Reshaping a nanobody against a bacterial toxin

An arginine stands out on one strand of a toxin from Caedibacter taeniospiralis, a positive charge beside a patch of greasy side chains. That toxin, or possibly one domain of it, is our target, and a nanobody is our binder. All structures and binding effects here are computed, not measured.

Target: MKFKYSEEKNSWLLEQRGIGFAEMITEIEKGNIIDIVMHTNQTRYPHQRVMRILCLGTVYCVPYVKETEDVFFLKTLYPSRKATKEYLRQLKEE

Starting binder: QVQLVESGGGSVQAGGSLRLSCAASGNLDDDTNVGWFRQAPGKEREGVAALINELSLPYYADSVKGRFTVSLDNAKNTVYLQMNSLKPEDTALYYCAAFGKSYNPGNLNEKYVDYWGQGTQVTVSA

The two are predicted to dock like this:
């Protein structure tokens, strides 16, 4: 299993948002994937899936494309306040 | 509806190997994650290994890392657990499990298991 990404996009994410793909890959390897869902905009991004990753108390959405059975290209990442609230609510109900 | 049937359990001396199989029948989606749990006498059931099907990404309990390997044969719809370098403390009833979408597999948390197998006994003698 191999993750790939644009180095230019990663640099932009680090500079603008303080977090990049390396942090997401680290959390994936630790098992901090909450789930994998279909991209909400199937008209613009048909067949794309989104990993939802827990990182430092925040849920990040990481859209990706599957290039081969073992290679996954990470498109971007963004935090989701809605998913974070939902996850935290589920923890309190446990 | 998914049915899970384990096989391959048995008795083995310490240091030996066993391979457990779990045949899945019914509608096992590409999104369905699979795993193995075990319960030793007098203990709570604990997670052993899980596989995120979409990513072919395995997770293991610390007690079995480097000794056990989980895998999936998509053509046969069968989950395997290869157990090497077995120890007496691996003695347990081993259950195949299938998870729903809302699962954090690194937890190996049985709360998120939707379907269980019947269990297959593994006994490791000193």

Numbering is sequential along each chain. Mutations are always in the binder, and the contact partners named for them belong to the target. Binder positions 30 and 31 lie in loop CDR1, 52 to 59 in CDR2, and 101 to 112 in CDR3. Each round alters the reference, the best design so far.

Round 1. Good or bad for binding: aspartate 31 to valine, leucine 55 to isoleucine, leucine 57 to proline and proline 105 to alanine? Asp31 forms a salt bridge with the target's Arg49, Leu55 nestles against Ile36, Met51 and Phe72, Leu57 meets Met1, and Pro105 grazes Ile33.

Result: Very bad, by prediction, with no reliable binding arrangement. Proline may distort CDR2, though any of the mutations could contribute.

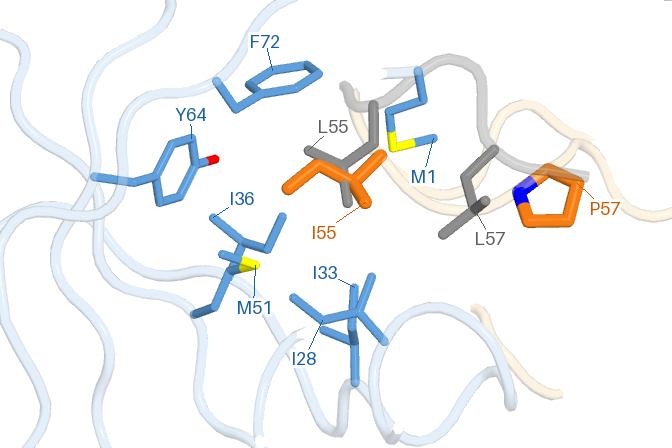
Leucine 55 to isoleucine and leucine 57 to proline near Met1, Ile36 and Phe72, with old side chains gray, new ones orange and target residues blue. Dashes in these pictures mark polar contacts in a single prediction; a bond that most other predictions lack is treated as absent in the text.

Round 2. Is binding preserved with aspartate 31 to glutamine, leucine 57 to isoleucine, tyrosine 59 to tryptophan and asparagine 104 to glutamine? Asp31 pairs with Arg49, Leu57 touches Met1, and Asn104 skims Gly31 through Ile34. Tyr59 rests on Gly31 and hydrogen-bonds to the Ile28 backbone.

Result: No, predicted binding falls sharply, and placement is uncertain. Tryptophan's lack of a hydroxyl is one possible cause.

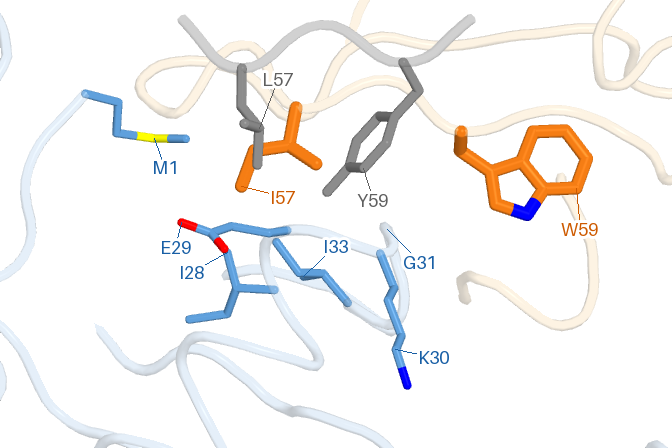
Leucine 57 to isoleucine and tyrosine 59 to tryptophan near the target's Met1, Ile28 and Gly31.

Round 3. Weaker or stronger: aspartate 31 to tryptophan, glutamate 54 to valine, lysine 101 to valine and tyrosine 112 to arginine? Asp31 and Glu54 both pair with Arg49, and Glu54 also touches Ile36 and hydrogen-bonds to Tyr64. Lys101 brushes Asp35, while Tyr112 hydrogen-bonds to Glu94.

Result: Much weaker in the model, with no trustworthy fit. Several polar contacts are removed together, obscuring the cause.

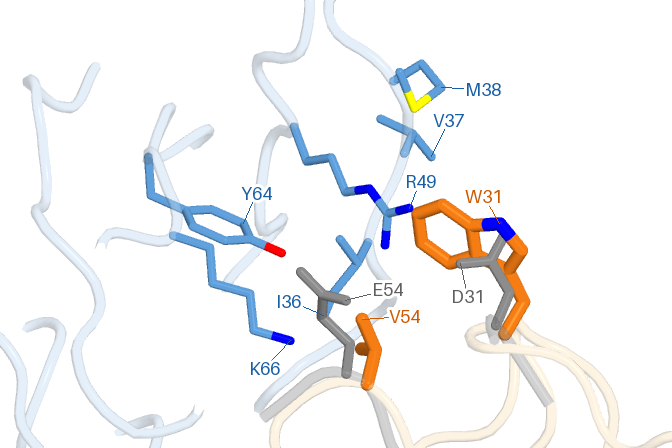
Glutamate 54 to valine and aspartate 31 to tryptophan near the target's Arg49 and Tyr64.

Round 4. Will binding be worse with glutamate 54 to leucine, leucine 55 to methionine, tyrosine 59 to leucine and asparagine 104 to threonine? Glu54 engages Arg49 and Tyr64, Leu55 the greasy patch, Tyr59 the Ile28 backbone, and Asn104, faintly, the stretch around Ile33.

Result: Yes, far worse, as predicted, and no position is convincing. Changing so much of CDR2's contact surface may unseat it.

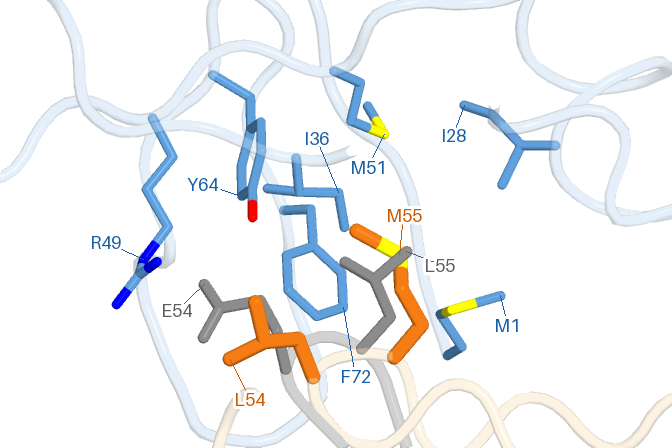
Leucine 55 to methionine and glutamate 54 to leucine near the target's Ile36, Arg49 and Phe72.

Round 5. Good or bad: glutamate 54 to tyrosine, leucine 57 to glutamine, tyrosine 59 to tryptophan and tyrosine 103 to leucine? The first three contact Arg49, Met1 and Ile28 respectively, while Tyr103 lightly touches Ile33 through Asp35.

Result: Very bad for computed binding, with the docking unresolved. Larger rings might crowd CDR2.

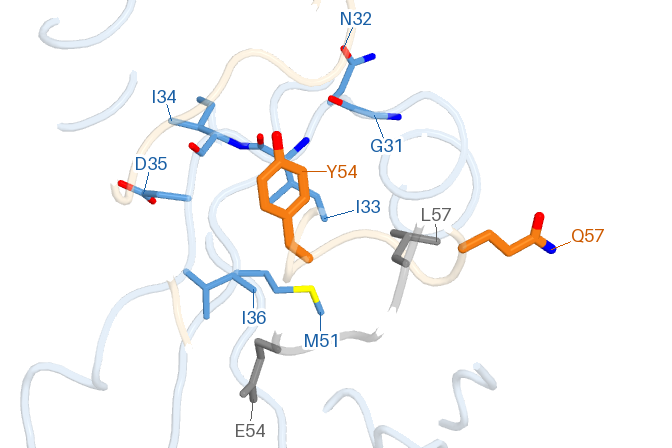
Glutamate 54 to tyrosine and leucine 57 to glutamine, overlaid on the earlier pose near the target's Ile33 and Ile36.

Round 6. Is binding preserved with tyrosine 103 to arginine alone? The ring only skims Ile33, Ile34 and Asp35.

Result: Yes, predicted binding is essentially preserved, and the reference stays. Arg103 grazes Ile34 and Gln90, apparently trading one marginal contact for another.

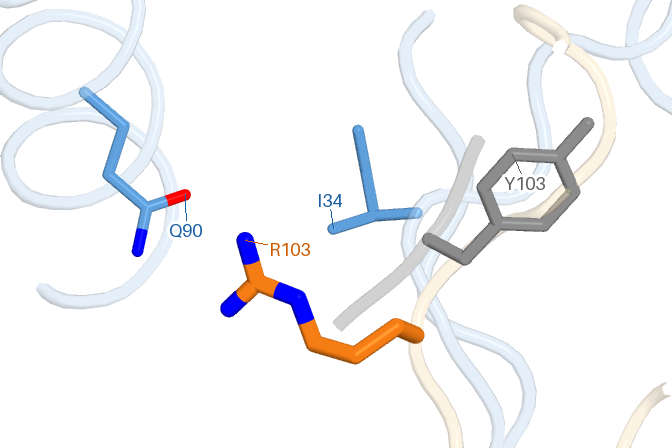
Tyrosine 103 to arginine near the target's Ile34 and Gln90.

Round 7. Weaker or stronger: tyrosine 59 to glutamine? Tyr59 lies against Gly31 and bonds to the Ile28 backbone.

Result: Predicted to be weaker, without a dependable pose. Glutamine can hydrogen-bond, but probably lacks the reach and flat surface this spot suits.

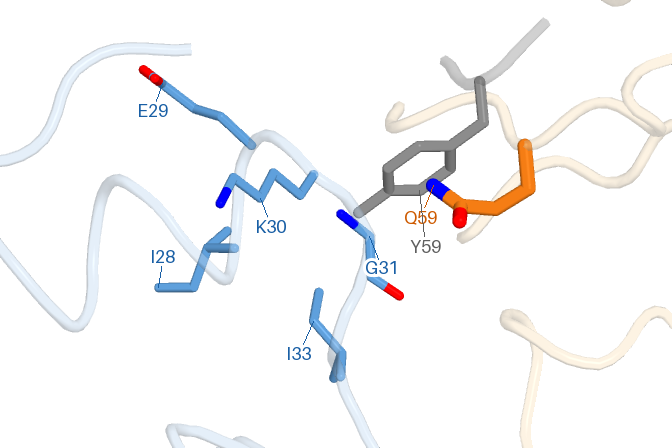
Tyrosine 59 to glutamine near the target's Ile28 and Gly31.

Round 8. Will binding suffer with isoleucine 52 to serine, glutamate 54 to arginine, serine 102 to tyrosine and tyrosine 103 to arginine? Ile52 leans on Ile33, Glu54 pairs with Arg49, Ser102 has no lasting partner, and Tyr103 is peripheral.

Result: Yes, it is expected to be far worse, and placement is unclear. Arg54 could repel the target's Arg49, and serine offers little greasy surface.

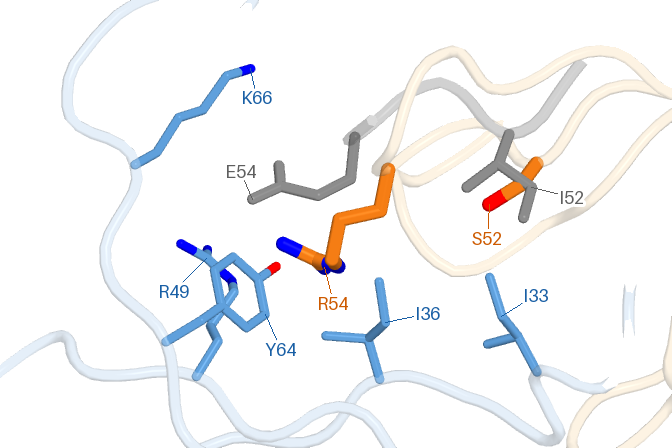
Glutamate 54 to arginine and isoleucine 52 to serine near the target's Ile33 and Arg49.

Round 9. Good or bad: leucine 57 to arginine, tyrosine 59 to tryptophan, tyrosine 103 to phenylalanine and tyrosine 112 to glutamate? Their present partners include Met1, Ile28, Ile34 (faintly) and Glu94, respectively.

Result: Very bad in the prediction, which finds no credible fit. Glu112 may repel the target's Glu94, and Tyr59 is again missing.

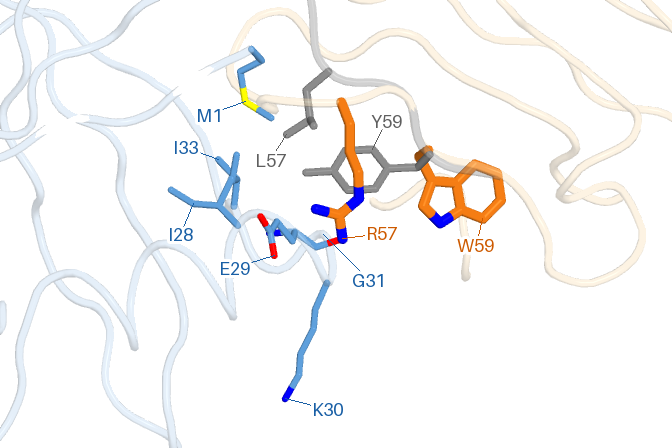
Leucine 57 to arginine and tyrosine 59 to tryptophan, overlaid on the earlier pose near the target's Met1 and Ile28.

Round 10. Is binding preserved with isoleucine 52 to leucine, glutamate 54 to alanine, lysine 101 to arginine and tyrosine 103 to glycine? Ile52 meets Ile33, Glu54 meets Ile36, Arg49 and Tyr64, and both CDR3 residues brush Asp35.

Result: No, modelled binding is reduced and the arrangement doubtful. Alanine and glycine may leave too little contact surface.

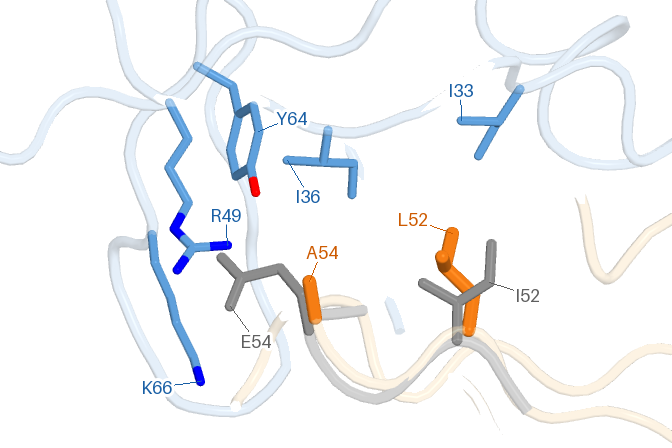
Glutamate 54 to alanine and isoleucine 52 to leucine near the target's Ile33, Ile36 and Arg49.

Round 11. Weaker or stronger: aspartate 30 to glutamate, isoleucine 52 to phenylalanine, glutamate 54 to isoleucine and asparagine 104 to proline? Asp30 has no steady partner, Ile52 touches Ile33, Glu54 engages Ile36, Arg49 and Tyr64, and Asn104 skims Gly31 through Ile34.

Result: Stronger, by prediction, and all four mutations enter the reference. Phe52 spreads over Ile33, Asp35 and Ile36, Ile54 rests on Ile36, and Pro104 meets Tyr87, while Glu30 remains unpartnered. Ser102 now hydrogen-bonds to Asp35, and Tyr103 reaches Gln90. Both salt bridges to Arg49 disappear, as does Tyr112's bond to Glu94. Broader nonpolar contact plausibly outweighs those losses, though no single mutation can claim the gain.

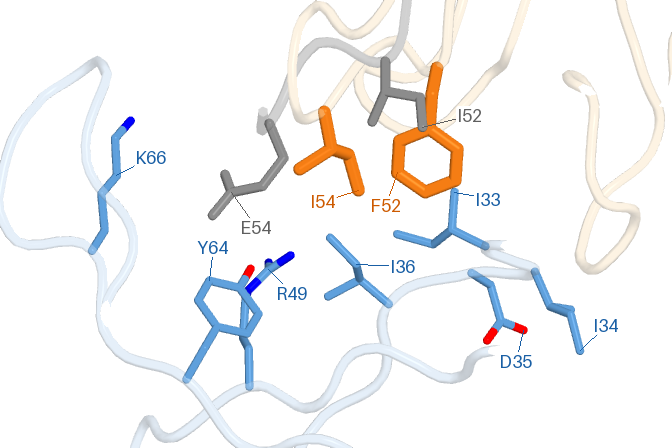
Glutamate 54 to isoleucine and isoleucine 52 to phenylalanine near the target's Ile33, Asp35 and Ile36.

Round 12. Will binding be worse with leucine 55 to alanine, tyrosine 59 to arginine, glycine 106 to tyrosine and tyrosine 112 to methionine? Leu55 now contacts Met1, Ile36 and Phe72, Tyr59 holds Ile28, Gly106 grazes Lys30 and Gly31, and Tyr112 lies on Leu91.

Result: Yes, computed binding is far worse, with no settled placement. Alanine may leave a hollow over the greasy patch.

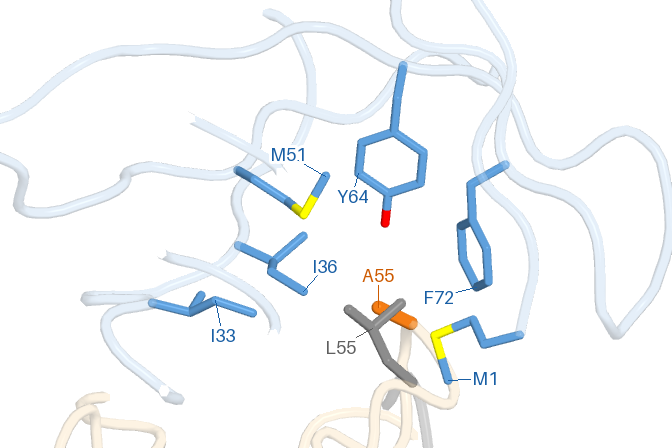
Leucine 55 to alanine near the target's Met1, Ile36 and Phe72.

Round 13. Good or bad: phenylalanine 52 to leucine? The ring covers Ile33, Asp35 and Ile36.

Result: Bad for predicted binding. Leu52 keeps only Ile36, while Ser102 loses Asp35 and Tyr103 loses Gln90. Ile54 shifts from Ile36 to Arg49, Leu55 gains Tyr64, and Asp31 regains its salt bridge, without making up the difference. The broad ring seems to help seat both CDR2 and CDR3.

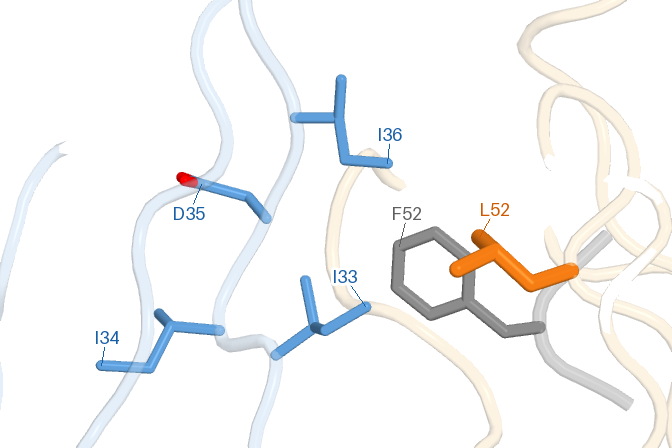
Phenylalanine 52 to leucine near the target's Ile33, Asp35 and Ile36.

Round 14. Is binding preserved with tyrosine 103 to valine? Tyr103 now rests against Gln90, on a target helix.

Result: No, it drops steeply in the model, and the pose is unreliable. Valine is probably too short to reach that helix.

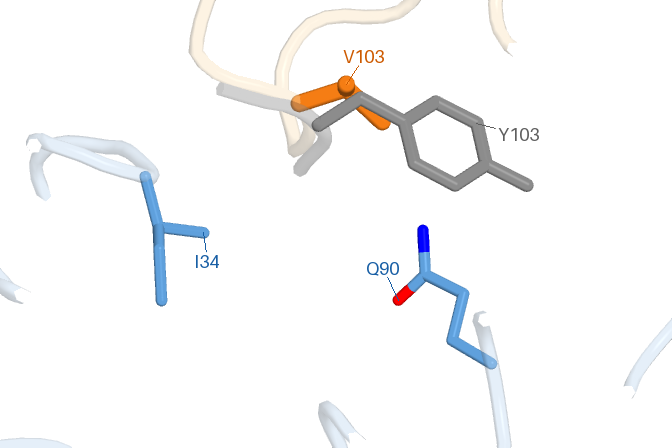
Tyrosine 103 to valine, overlaid on the earlier pose near the target's Ile34 and Gln90.

Round 15. Weaker or stronger: phenylalanine 52 to isoleucine, leucine 57 to lysine, lysine 101 to arginine and tyrosine 103 to arginine? Phe52 spans Ile33 to Ile36, Leu57 meets Met1, and both Tyr103 and the Lys101 backbone contact Gln90.

Result: Predicted to be much weaker, with no clear docking. Losing Phe52's ring is a likely contributor, given round 13.

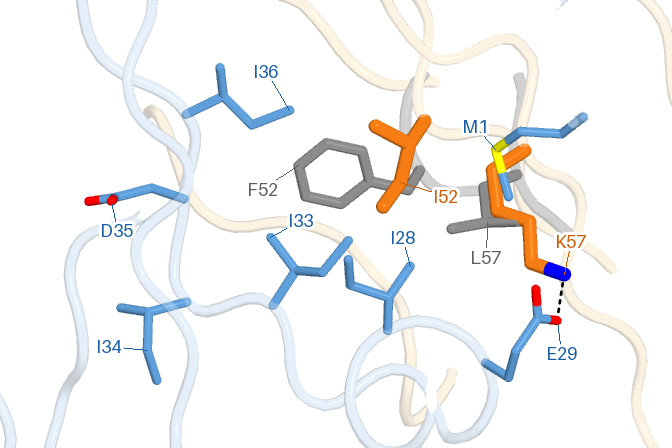
Phenylalanine 52 to isoleucine and leucine 57 to lysine near the target's Met1, Ile33 and Ile36.

Round 16. Will binding be worse with tyrosine 103 to arginine by itself? Tyr103 still sits against Gln90.

Result: No, it is predicted to be better, and this becomes the reference. Arg103 lies against Glu94 and forms a salt bridge with it. The same mutation made little difference in round 6, so round 11's changes presumably brought that acid within reach.

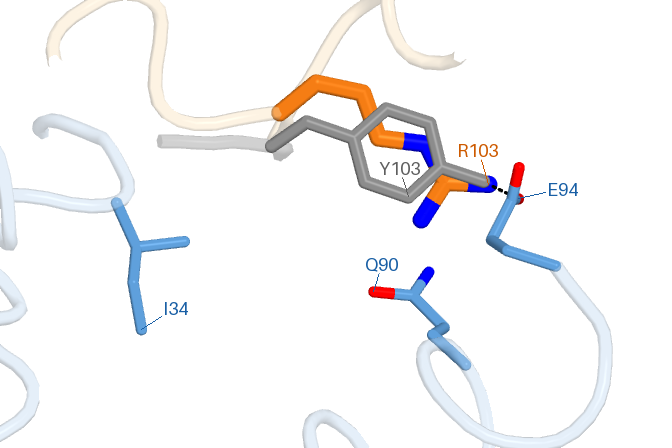
Tyrosine 103 to arginine near the target's Gln90 and Glu94.

Round 17. Good or bad: phenylalanine 52 to serine, leucine 55 to phenylalanine, serine 102 to tyrosine and glycine 106 to serine? Phe52 and Leu55 flank Ile36, Ser102 bonds to Asp35, and Gly106 brushes Lys30 and Gly31.

Result: Very bad, by computation, and no arrangement is convincing. Removing Phe52's ring may cost contact, while the added rings may clash.

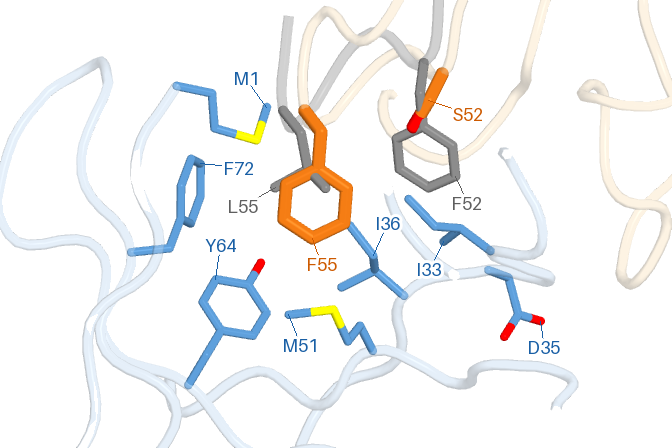
Leucine 55 to phenylalanine and phenylalanine 52 to serine near the target's Ile33, Ile36 and Phe72.

Round 18. Is binding preserved with proline 105 to isoleucine? Pro105 only grazes Ile33.

Result: Yes, predicted binding is about the same, so the reference stands. The backbones of Ile105 and Arg103 bond to those of Gly31 and Ile34 respectively, and Tyr59 gains Glu29 and Lys30. Why these additions bring no benefit is unclear.

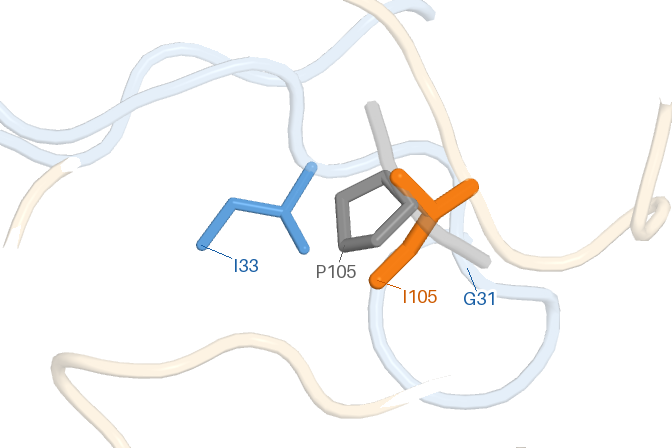
Proline 105 to isoleucine near the target's Gly31 and Ile33.

Round 19. Weaker or stronger: tyrosine 59 to asparagine? Tyr59 retains its hold on Gly31 and the Ile28 backbone.

Result: Far weaker in the prediction, with placement uncertain. Like glutamine, asparagine probably cannot replace a long, rigid ring tipped with a hydroxyl.

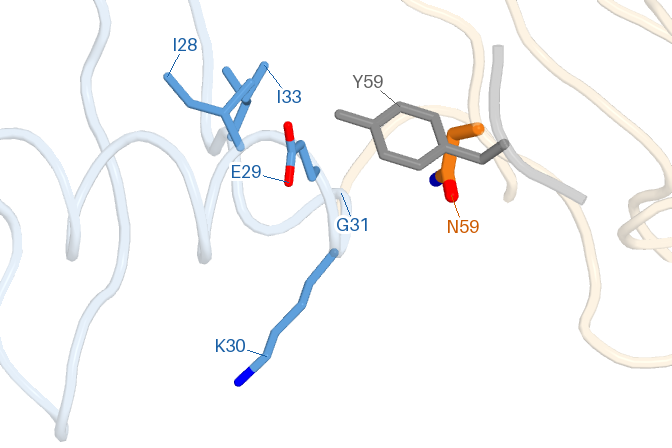
Tyrosine 59 to asparagine near the target's Ile28 and Gly31.

The best design comes from round 16 and carries Glu30, Phe52, Ile54, Arg103 and Pro104. Its predicted binding is far better than the starting binder's, though the modelled interface is only moderately certain. In this final structure, Glu30 forms a salt bridge with Arg49 and Pro104 rests on Ile34.

Final binder: QVQLVESGGGSVQAGGSLRLSCAASGNLDEDTNVGWFRQAPGKEREGVAALFNILSLPYYADSVKGRFTVSLDNAKNTVYLQMNSLKPEDTALYYCAAFGKSRPPGNLNEKYVDYWGQGTQVTVSA

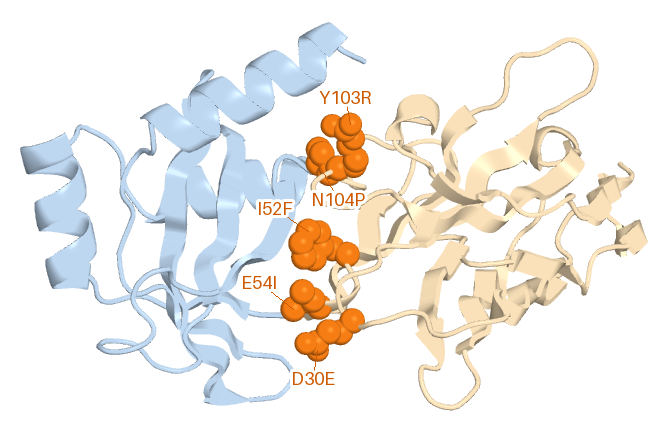
The final complex, with the target pale blue, the binder pale orange and side chains that differ from the start as orange spheres.

The predictions favor a binder that covers the target's Ile33, Ile36, Met51, Phe72 and Met1 with nonpolar CDR2 side chains: a broad ring at 52, backed by isoleucine at 54 and leucines at 55 and 57, although those three are never tested alone. They also favor tyrosine at 59 for the Ile28 backbone, and a long, positive side chain at 103 once Glu94 is within reach. Ser102 supplies a hydrogen bond to Asp35, while an acid at 54 proves dispensable despite the nearby Arg49. They argue against shrinking 52, putting valine at 103, trading Tyr59 for an amide, or replacing many established contacts at once.